Designing a minibinder against Cmr5

The target is the bacterial CRISPR type III-B/RAMP module-associated protein Cmr5.

Target sequence: MKQMLEQKRAAHALRLVRLPAAQNRDWARKMATHINKTPIRILNNGLGQALAFLVADNGGARGDRRKESGVLYDHLTEWLCGEPDEAHPRRIYPAGDLLERLMEGDQAQYFRAQEEALALFVWLRKFADAYLKTEEQEGAR

Starting binder sequence: SEEEWQREQRERAIRRLRELAEEFREEFENDPAFREEYGEDFLAWFDREISEEIEELEEELRKLQ

Co-folded model of the target and the binder:
Amino acid sequence: MKQMLEQKRAAHALRLVRLPAAQNRDWARKMATHINKTPIRILNNGLGQALAFLVADNGGARGDRRKESGVLYDHLTEWLCGEPDEAHPRRIYPAGDLLERLMEGDQAQYFRAQEEALALFVWLRKFADAYLKTEEQEGAR
Amino acid sequence: SEEEWQREQRERAIRRLRELAEEFREEFENDPAFREEYGEDFLAWFDREISEEIEELEEELRKLQ
């Protein structure tokens, strides 16, 4: 059960970093930055404010104009919203926009969503390190 | 150039994926709490998944040359 859940988290995280857009250097660099900073914002300011930052950064862009922040936001929405299924066993909110669902939900759902988001970011950071970071971004090690 | 970056990116990904798999295996072998948390089935799946990703990246590198 725990092992199955980590497989699903890893698989979901891998799908983001393997998007065709990740072949673009600037997209990869910006996405890696969001993946590294967002869990810090969650820990410091809470999930709601971290999500609001991504929404604001995207600035309403849609389709081909969706920014890296918007793509990350959509990826989190897919993980947390909708009916639970085999690929998304820890969905907490009904289908819809994640930030709207957070505002409509209760405190217990909020804290579970925050814990689940942080658990997903563990895998997102691992795969961003492998697939998205440039040598310049790794030089800080 | 963009082609050099894509080649370097794939080479780094292969190296880092190998490191990730090795780190995971070491933690599994050396930490009983980690073994209980993930289980042997996850380790086997993870090793296979990483190997498949590396094979795909290596094929992509051959196409860039």

Every structure and every effect on binding described here comes from computation, not from an experiment.

1. Q: What happens when the starting binder is edited from phenylalanine 42 to lysine?

A: Predicted binding is reduced, so the starting binder remains the parent sequence, the one on which further edits are made. Phe42, in the binder's third helix, rests against target Gln3, Glu6, Gln7 and Trp123. With lysine, the binder cannot be placed reliably, which suggests that a flexible, charged chain is a poor substitute for the nonpolar ring.

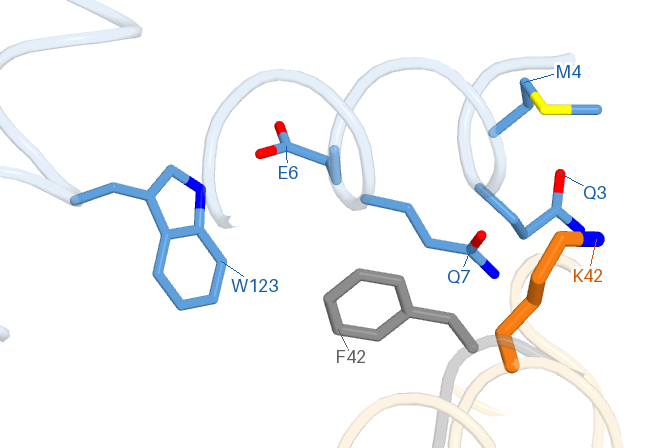
Phenylalanine 42 to lysine, overlaid on the parent pose near target Gln3, Glu6, Gln7 and Trp123, with the old side chain gray, the new one orange and target residues blue. Only one of the repeated predictions is pictured each time, with dashes for its possible hydrogen bonds; the text goes by what most predictions agree on, which may be fewer bonds.

2. Q: How does the design fare with glutamate 37 to glutamine?

A: Predicted binding is improved, and this design becomes the parent sequence. In the binder's second helix, Glu37 forms a salt bridge with target Lys2 but sits near the negative charge of target Glu6. Neutral glutamine gives up the bridge and hydrogen-bonds to Glu6, probably relieving repulsion. Elsewhere, binder Arg16 gains hydrogen bonds to the target backbone at Asp129 and Lys133.

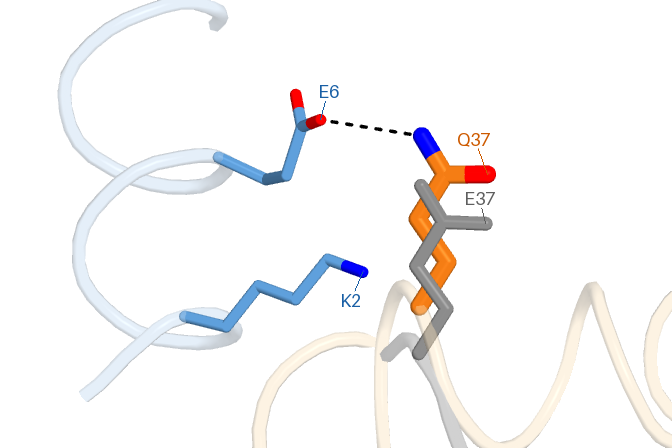
Glutamate 37 to glutamine, beside target Lys2 and Glu6.

3. Q: What does phenylalanine 42 to valine do?

A: It greatly reduces predicted binding. The parent's ring lies against target Glu6, Gln7, Ala10 and Trp123, whereas the valine design has no dependable bound arrangement. Valine is nonpolar but short and branched, so hydrophobic character alone seems insufficient here.

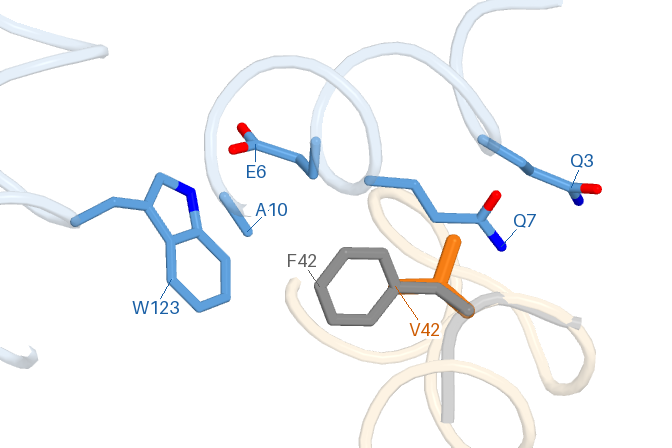
Phenylalanine 42 to valine, near target Glu6, Gln7, Ala10 and Trp123.

4. Q: What follows from pairing arginine 16 to tyrosine with glutamate 56 to methionine?

A: Predicted binding is sharply reduced, and the binder's placement becomes uncertain. Arg16, in its first helix, hydrogen-bonds to the target backbone at Asp129 and Lys133, touches Ala130 and forms a salt bridge with Glu138. Binder Glu56 only grazes target Arg18. Tyrosine's inability to reproduce arginine's polar network is a plausible cause, but the two edits are not separated.

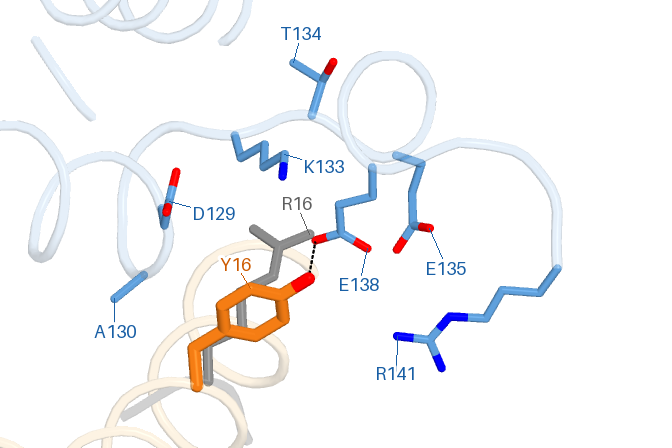
Arginine 16 to tyrosine, near target Asp129, Ala130, Lys133 and Glu138.

5. Q: What is the effect of tryptophan 5 to aspartate together with phenylalanine 42 to serine?

A: The pair strongly reduces predicted binding. Trp5, early in the binder's first helix, covers target Gln23, Asn24, Arg25 and Ala28, while Phe42 occupies the patch around target Trp123. With both rings replaced by small polar groups, no reliable complex emerges. Either loss could be responsible, or both.

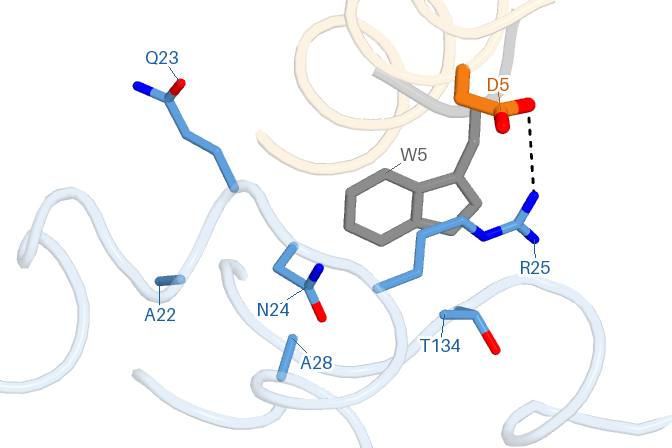
Tryptophan 5 to aspartate, near target Gln23, Asn24, Arg25 and Ala28.

6. Q: How does tryptophan 5 to glutamate fare as a single edit?

A: Predicted binding is greatly reduced. The parent's indole ring spreads over target Gln23, Asn24, Arg25 and Ala28, and the glutamate design cannot be positioned with confidence. Although glutamate could in principle pair with Arg25, this patch appears to prefer a broad packing surface.

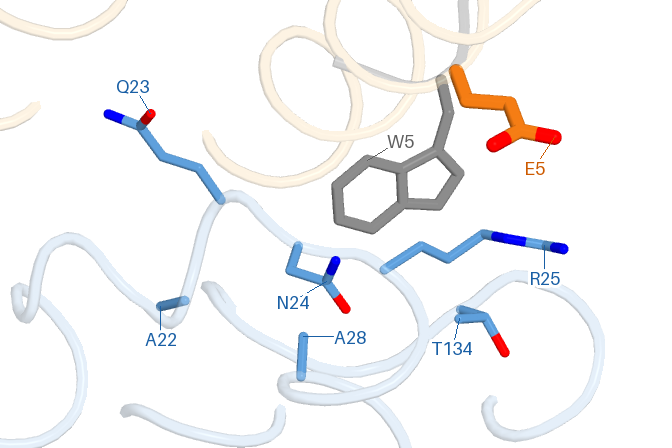
Tryptophan 5 to glutamate, beside target Gln23, Asn24, Arg25 and Ala28.

7. Q: What comes of changing leucine 17 to tryptophan?

A: Predicted binding is much reduced. Leu17, in the binder's first helix, sits against target Ala130 and Tyr131, and tryptophan reaches Leu14 and Phe127 as well. However, hydrogen bonds disappear between binder Arg16 and the target's Lys133 backbone, and between binder Glu53 and target Tyr131. Although binder Arg12 picks up a bond to Lys133, the bulky ring probably disturbs the surrounding fit.

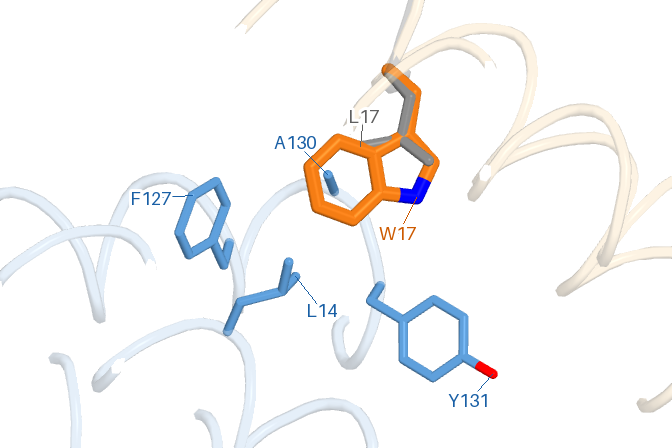
Leucine 17 to tryptophan, among target Leu14, Phe127, Ala130 and Tyr131.

8. Q: What does arginine 15 to valine do?

A: This edit reduces predicted binding. Neither side chain holds a consistent contact with the target, so the contacts do not explain the result. Valine generally favors helices less than arginine does and may weaken the binder's first helix.

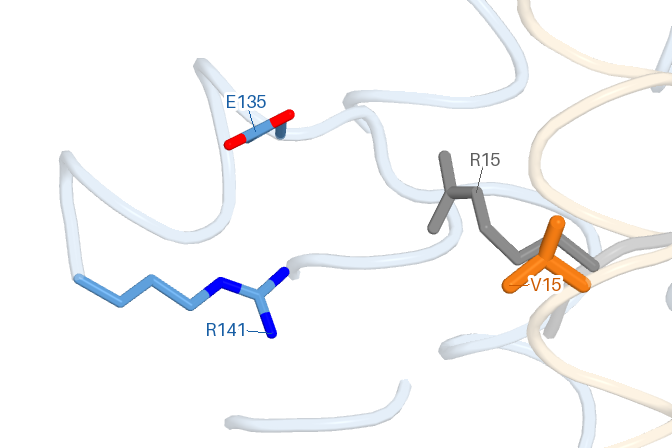
Arginine 15 to valine, with target Glu135 and Arg141.

9. Q: How does the design respond to leucine 17 to arginine?

A: Its predicted binding is sharply reduced. Arginine keeps the contact with target Tyr131 but loses Ala130, and the binder shifts. Binder Trp5 leaves target Gln23 and Asn24, and binder Gln9 loses its hydrogen bond to the target backbone, while binder Arg12 and Leu20 find new contacts. Taken with the tryptophan result, this suggests that position 17 needs a nonpolar side chain of moderate size.

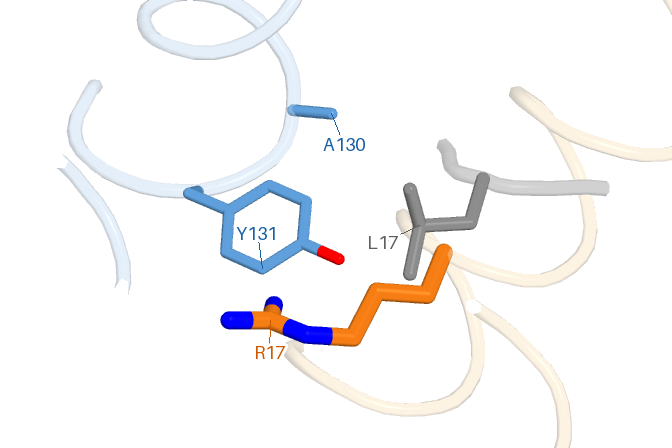
Leucine 17 to arginine, beside target Ala130 and Tyr131.

10. Q: What happens with glutamine 37 to lysine?

A: Predicted binding is essentially unchanged, and the parent sequence keeps glutamine. The hydrogen bond to target Glu6 gives way to glancing contact with Lys2 and Glu6, and binder Arg12 no longer rests on target Glu135. Since glutamine and lysine fare alike, avoiding a negative charge here may matter more than the hydrogen bond.

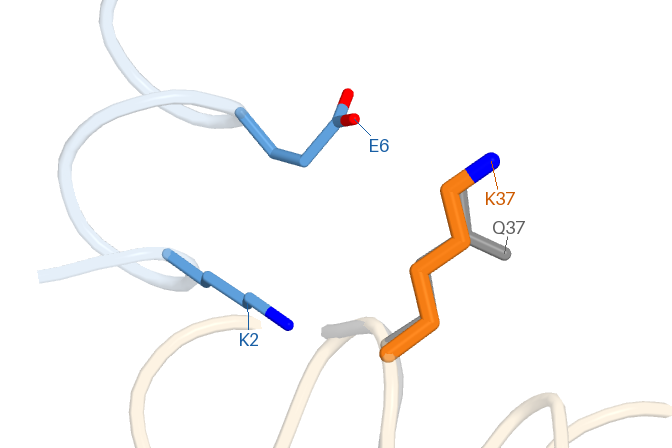
Glutamine 37 to lysine, beside target Lys2 and Glu6.

11. Q: What results from glutamate 19 to phenylalanine combined with phenylalanine 42 to serine?

A: Together they greatly reduce predicted binding. Binder position 19 has no lasting contact with the target before or after. Ser42 merely brushes target Gln7, where phenylalanine covers Glu6, Gln7, Ala10 and Trp123. That lost packing fits the other results at position 42, though a contribution from Phe19 cannot be excluded.

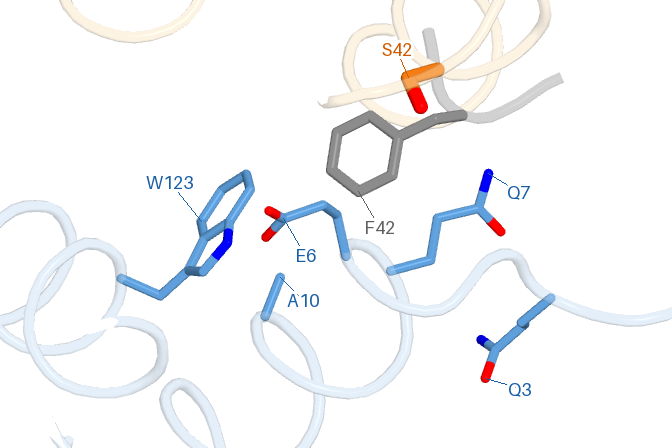
Phenylalanine 42 to serine, near target Glu6, Gln7, Ala10 and Trp123.

12. Q: What is the effect of glutamate 36 to lysine?

A: It leaves predicted binding about unchanged and is not carried forward. Either side chain, in the binder's second helix, makes only marginal contact with target Gln3. The position seems too peripheral for a charge reversal to matter.

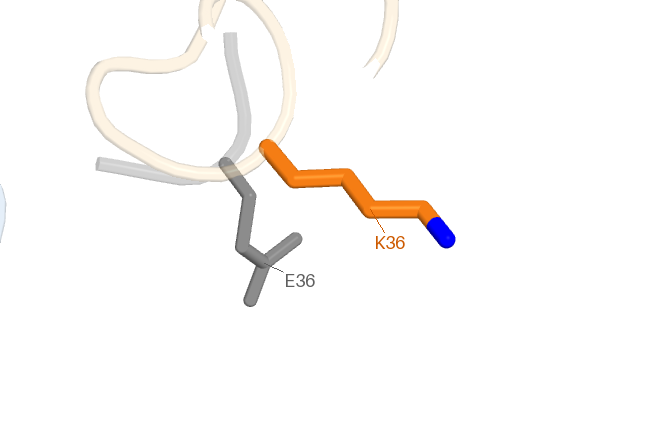
Glutamate 36 to lysine, with no target residue near enough to be drawn.

13. Q: How does glutamate 49 to valine fare?

A: Predicted binding is improved, and Val49 joins Gln37 in the parent sequence. Glu49, in the binder's third helix, leans on target Leu14, which valine hardly reaches, and binder Arg12 loses its packing against target Glu135. These contacts do not account for the gain. One possibility is that removing a charge beside nonpolar Leu14 lowers the cost of shedding water.

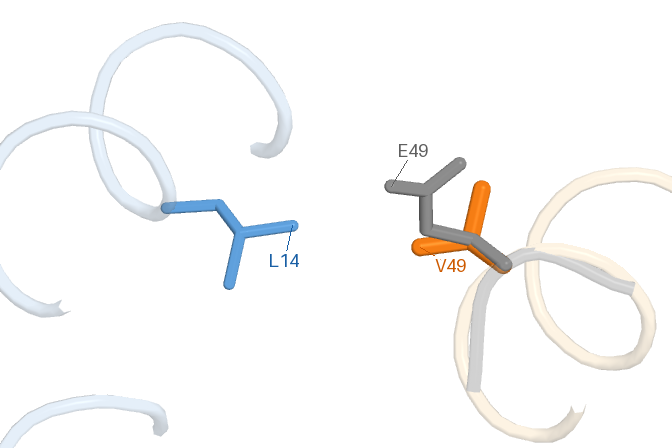
Glutamate 49 to valine, beside target Leu14.

14. Q: What does arginine 16 to asparagine do?

A: Predicted binding stays roughly unchanged, so arginine is retained. Asparagine gives up the bonds to the target backbone at Asp129 and Lys133 but makes one at Ala130, and a hydrogen bond replaces the salt bridge with target Glu138. Binder Gln6 also gains contact with target Gln23, while binder Leu57 loses target Tyr131. One polar network apparently substitutes for another.

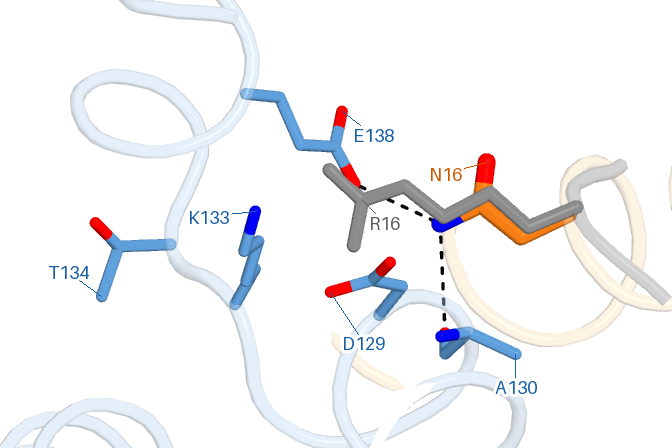
Arginine 16 to asparagine, near target Asp129, Ala130, Lys133 and Glu138.

15. Q: What follows from tryptophan 45 to histidine?

A: Predicted binding is strongly reduced. Trp45, a helical turn from Phe42 in the binder, lies over target Gln7 and Ala10. The histidine design yields no trustworthy placement, perhaps because its smaller, more polar ring cannot cover that stretch of target helix.

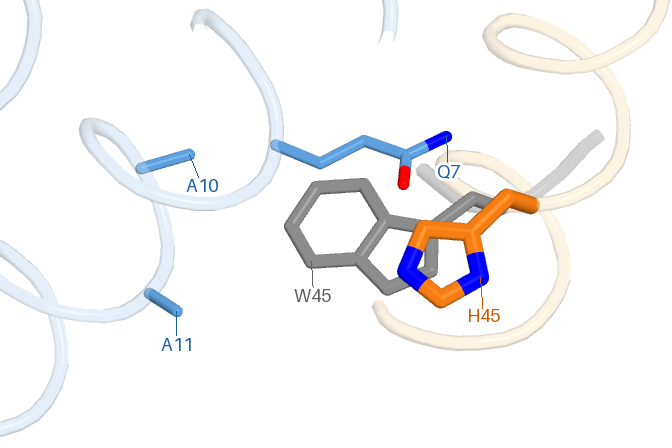
Tryptophan 45 to histidine, near target Gln7, Ala10 and Ala11.

16. Q: What happens when arginine 10 to asparagine accompanies leucine 17 to glutamine?

A: The combination sharply reduces predicted binding and leaves the bound arrangement uncertain. Binder Arg10 only skims target Gln23, whereas Leu17 nestles against target Ala130 and Tyr131. A polar amide in that nonpolar contact is the likelier cause, given the other edits at position 17, but neither change is tested alone.

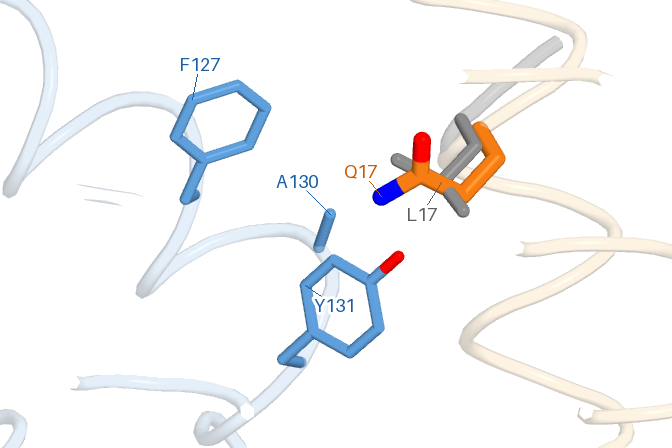
Leucine 17 to glutamine, near target Phe127, Ala130 and Tyr131.

17. Q: How does the design respond to phenylalanine 42 to histidine?

A: Predicted binding is greatly reduced. In this parent sequence, Phe42 contacts target Glu6, Gln7 and Trp123; with histidine, the binder has no well-defined position on the target. A flat ring alone seems insufficient, and phenylalanine's size and nonpolar character probably both count.

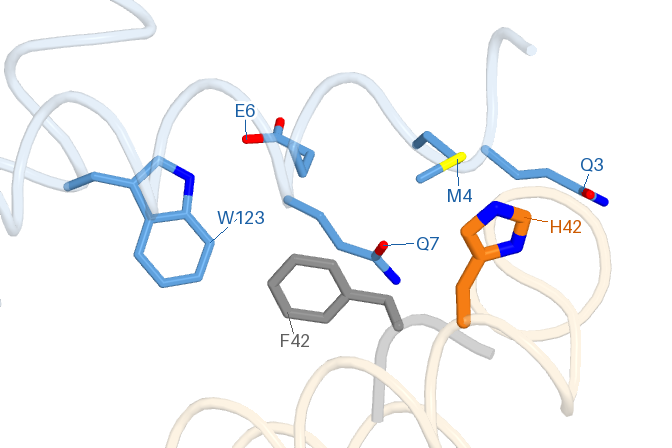
Phenylalanine 42 to histidine, near target Gln3, Glu6, Gln7 and Trp123.

18. Q: What comes of glutamine 9 to alanine together with phenylalanine 46 to leucine?

A: Predicted binding is improved, and both edits enter the parent sequence. Ala9 gives up a hydrogen bond to the target backbone at Tyr131, while Leu46 preserves the contact with target Trp123. Binder Arg12, Phe42 and Trp45 gain packing against target Glu135, Ala10 and Ala11, respectively, and binder Leu57 loses Tyr131. Alanine may steady the first helix, or leucine may let the neighboring rings settle closer, but neither edit can be credited alone.

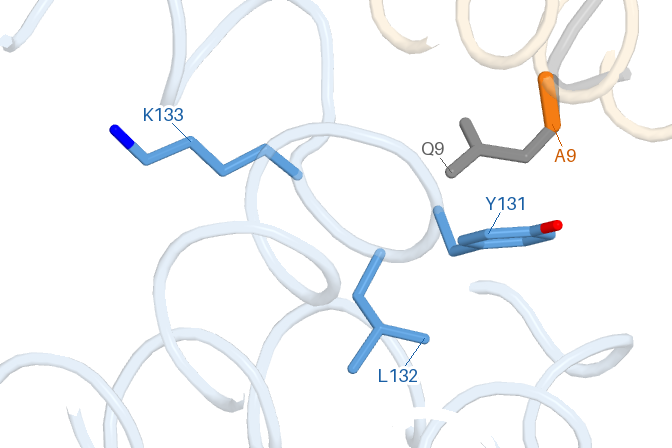
Glutamine 9 to alanine, near target Tyr131, Leu132 and Lys133.

19. Q: What is the effect of tryptophan 45 to glutamine?

A: Predicted binding is much reduced. Binder Trp45 now spans target Gln7, Ala10 and Ala11, and the glutamine design gives no convincing complex. As with histidine, a smaller polar side chain seems ill suited to the nonpolar surface that the two alanines offer.

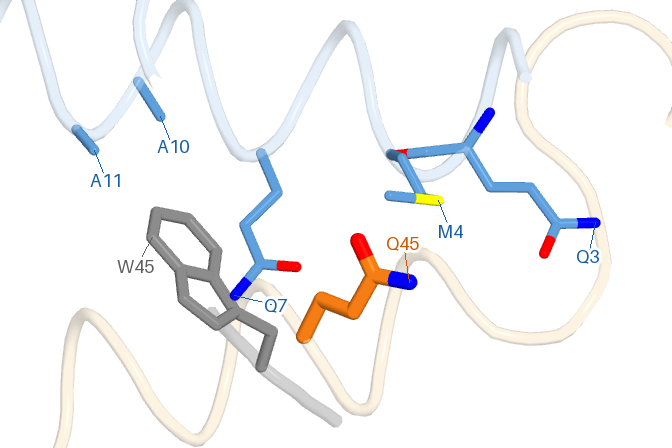
Tryptophan 45 to glutamine, near target Gln7, Ala10 and Ala11.

The best design overall is design 18, whose predicted binding is greatly improved over the start and whose complex is modelled with confidence. It carries glutamine 9 to alanine, glutamate 37 to glutamine, phenylalanine 46 to leucine and glutamate 49 to valine.

Final binder sequence: SEEEWQREARERAIRRLRELAEEFREEFENDPAFREQYGEDFLAWLDRVISEEIEELEEELRKLQ

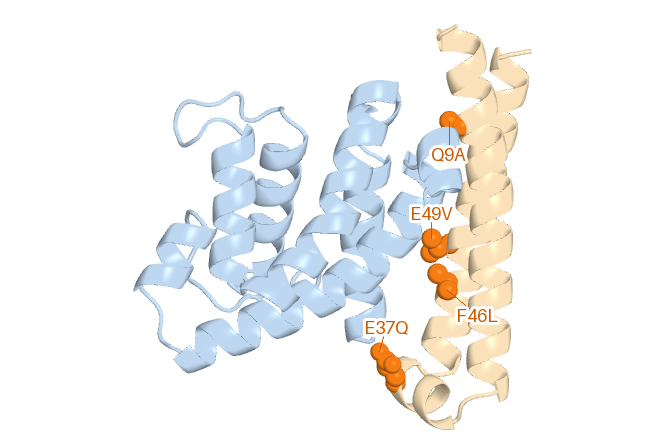
The whole final complex, with the target pale blue, the binder pale orange and the side chains that differ from the start as orange spheres.

Against Cmr5, the predictions favor a binder anchored by large aromatic side chains: Trp5 on target Gln23 to Arg25 and Ala28, Phe42 on target Glu6, Gln7, Ala10 and Trp123, and Trp45 on target Gln7, Ala10 and Ala11. They also favor a medium-sized nonpolar residue, Leu17, against target Ala130 and Tyr131. At binder position 46, leucine suffices to contact target Trp123, at least alongside binder Ala9.

Around these anchors, the predictions favor a hydrogen-bond donor at binder position 16, either arginine or asparagine, that reaches the target's backbone and Glu138. They prefer glutamine or lysine at binder position 37, near target Glu6, and valine at 49, near target Leu14. Binder Glu53 and Glu60 form modelled salt bridges with target Arg18, though no edit tests them. The choices to avoid, by these predictions, are smaller or more polar replacements for the aromatic anchors, extra bulk or charge at binder position 17, valine at 15, and glutamate at 37 or 49.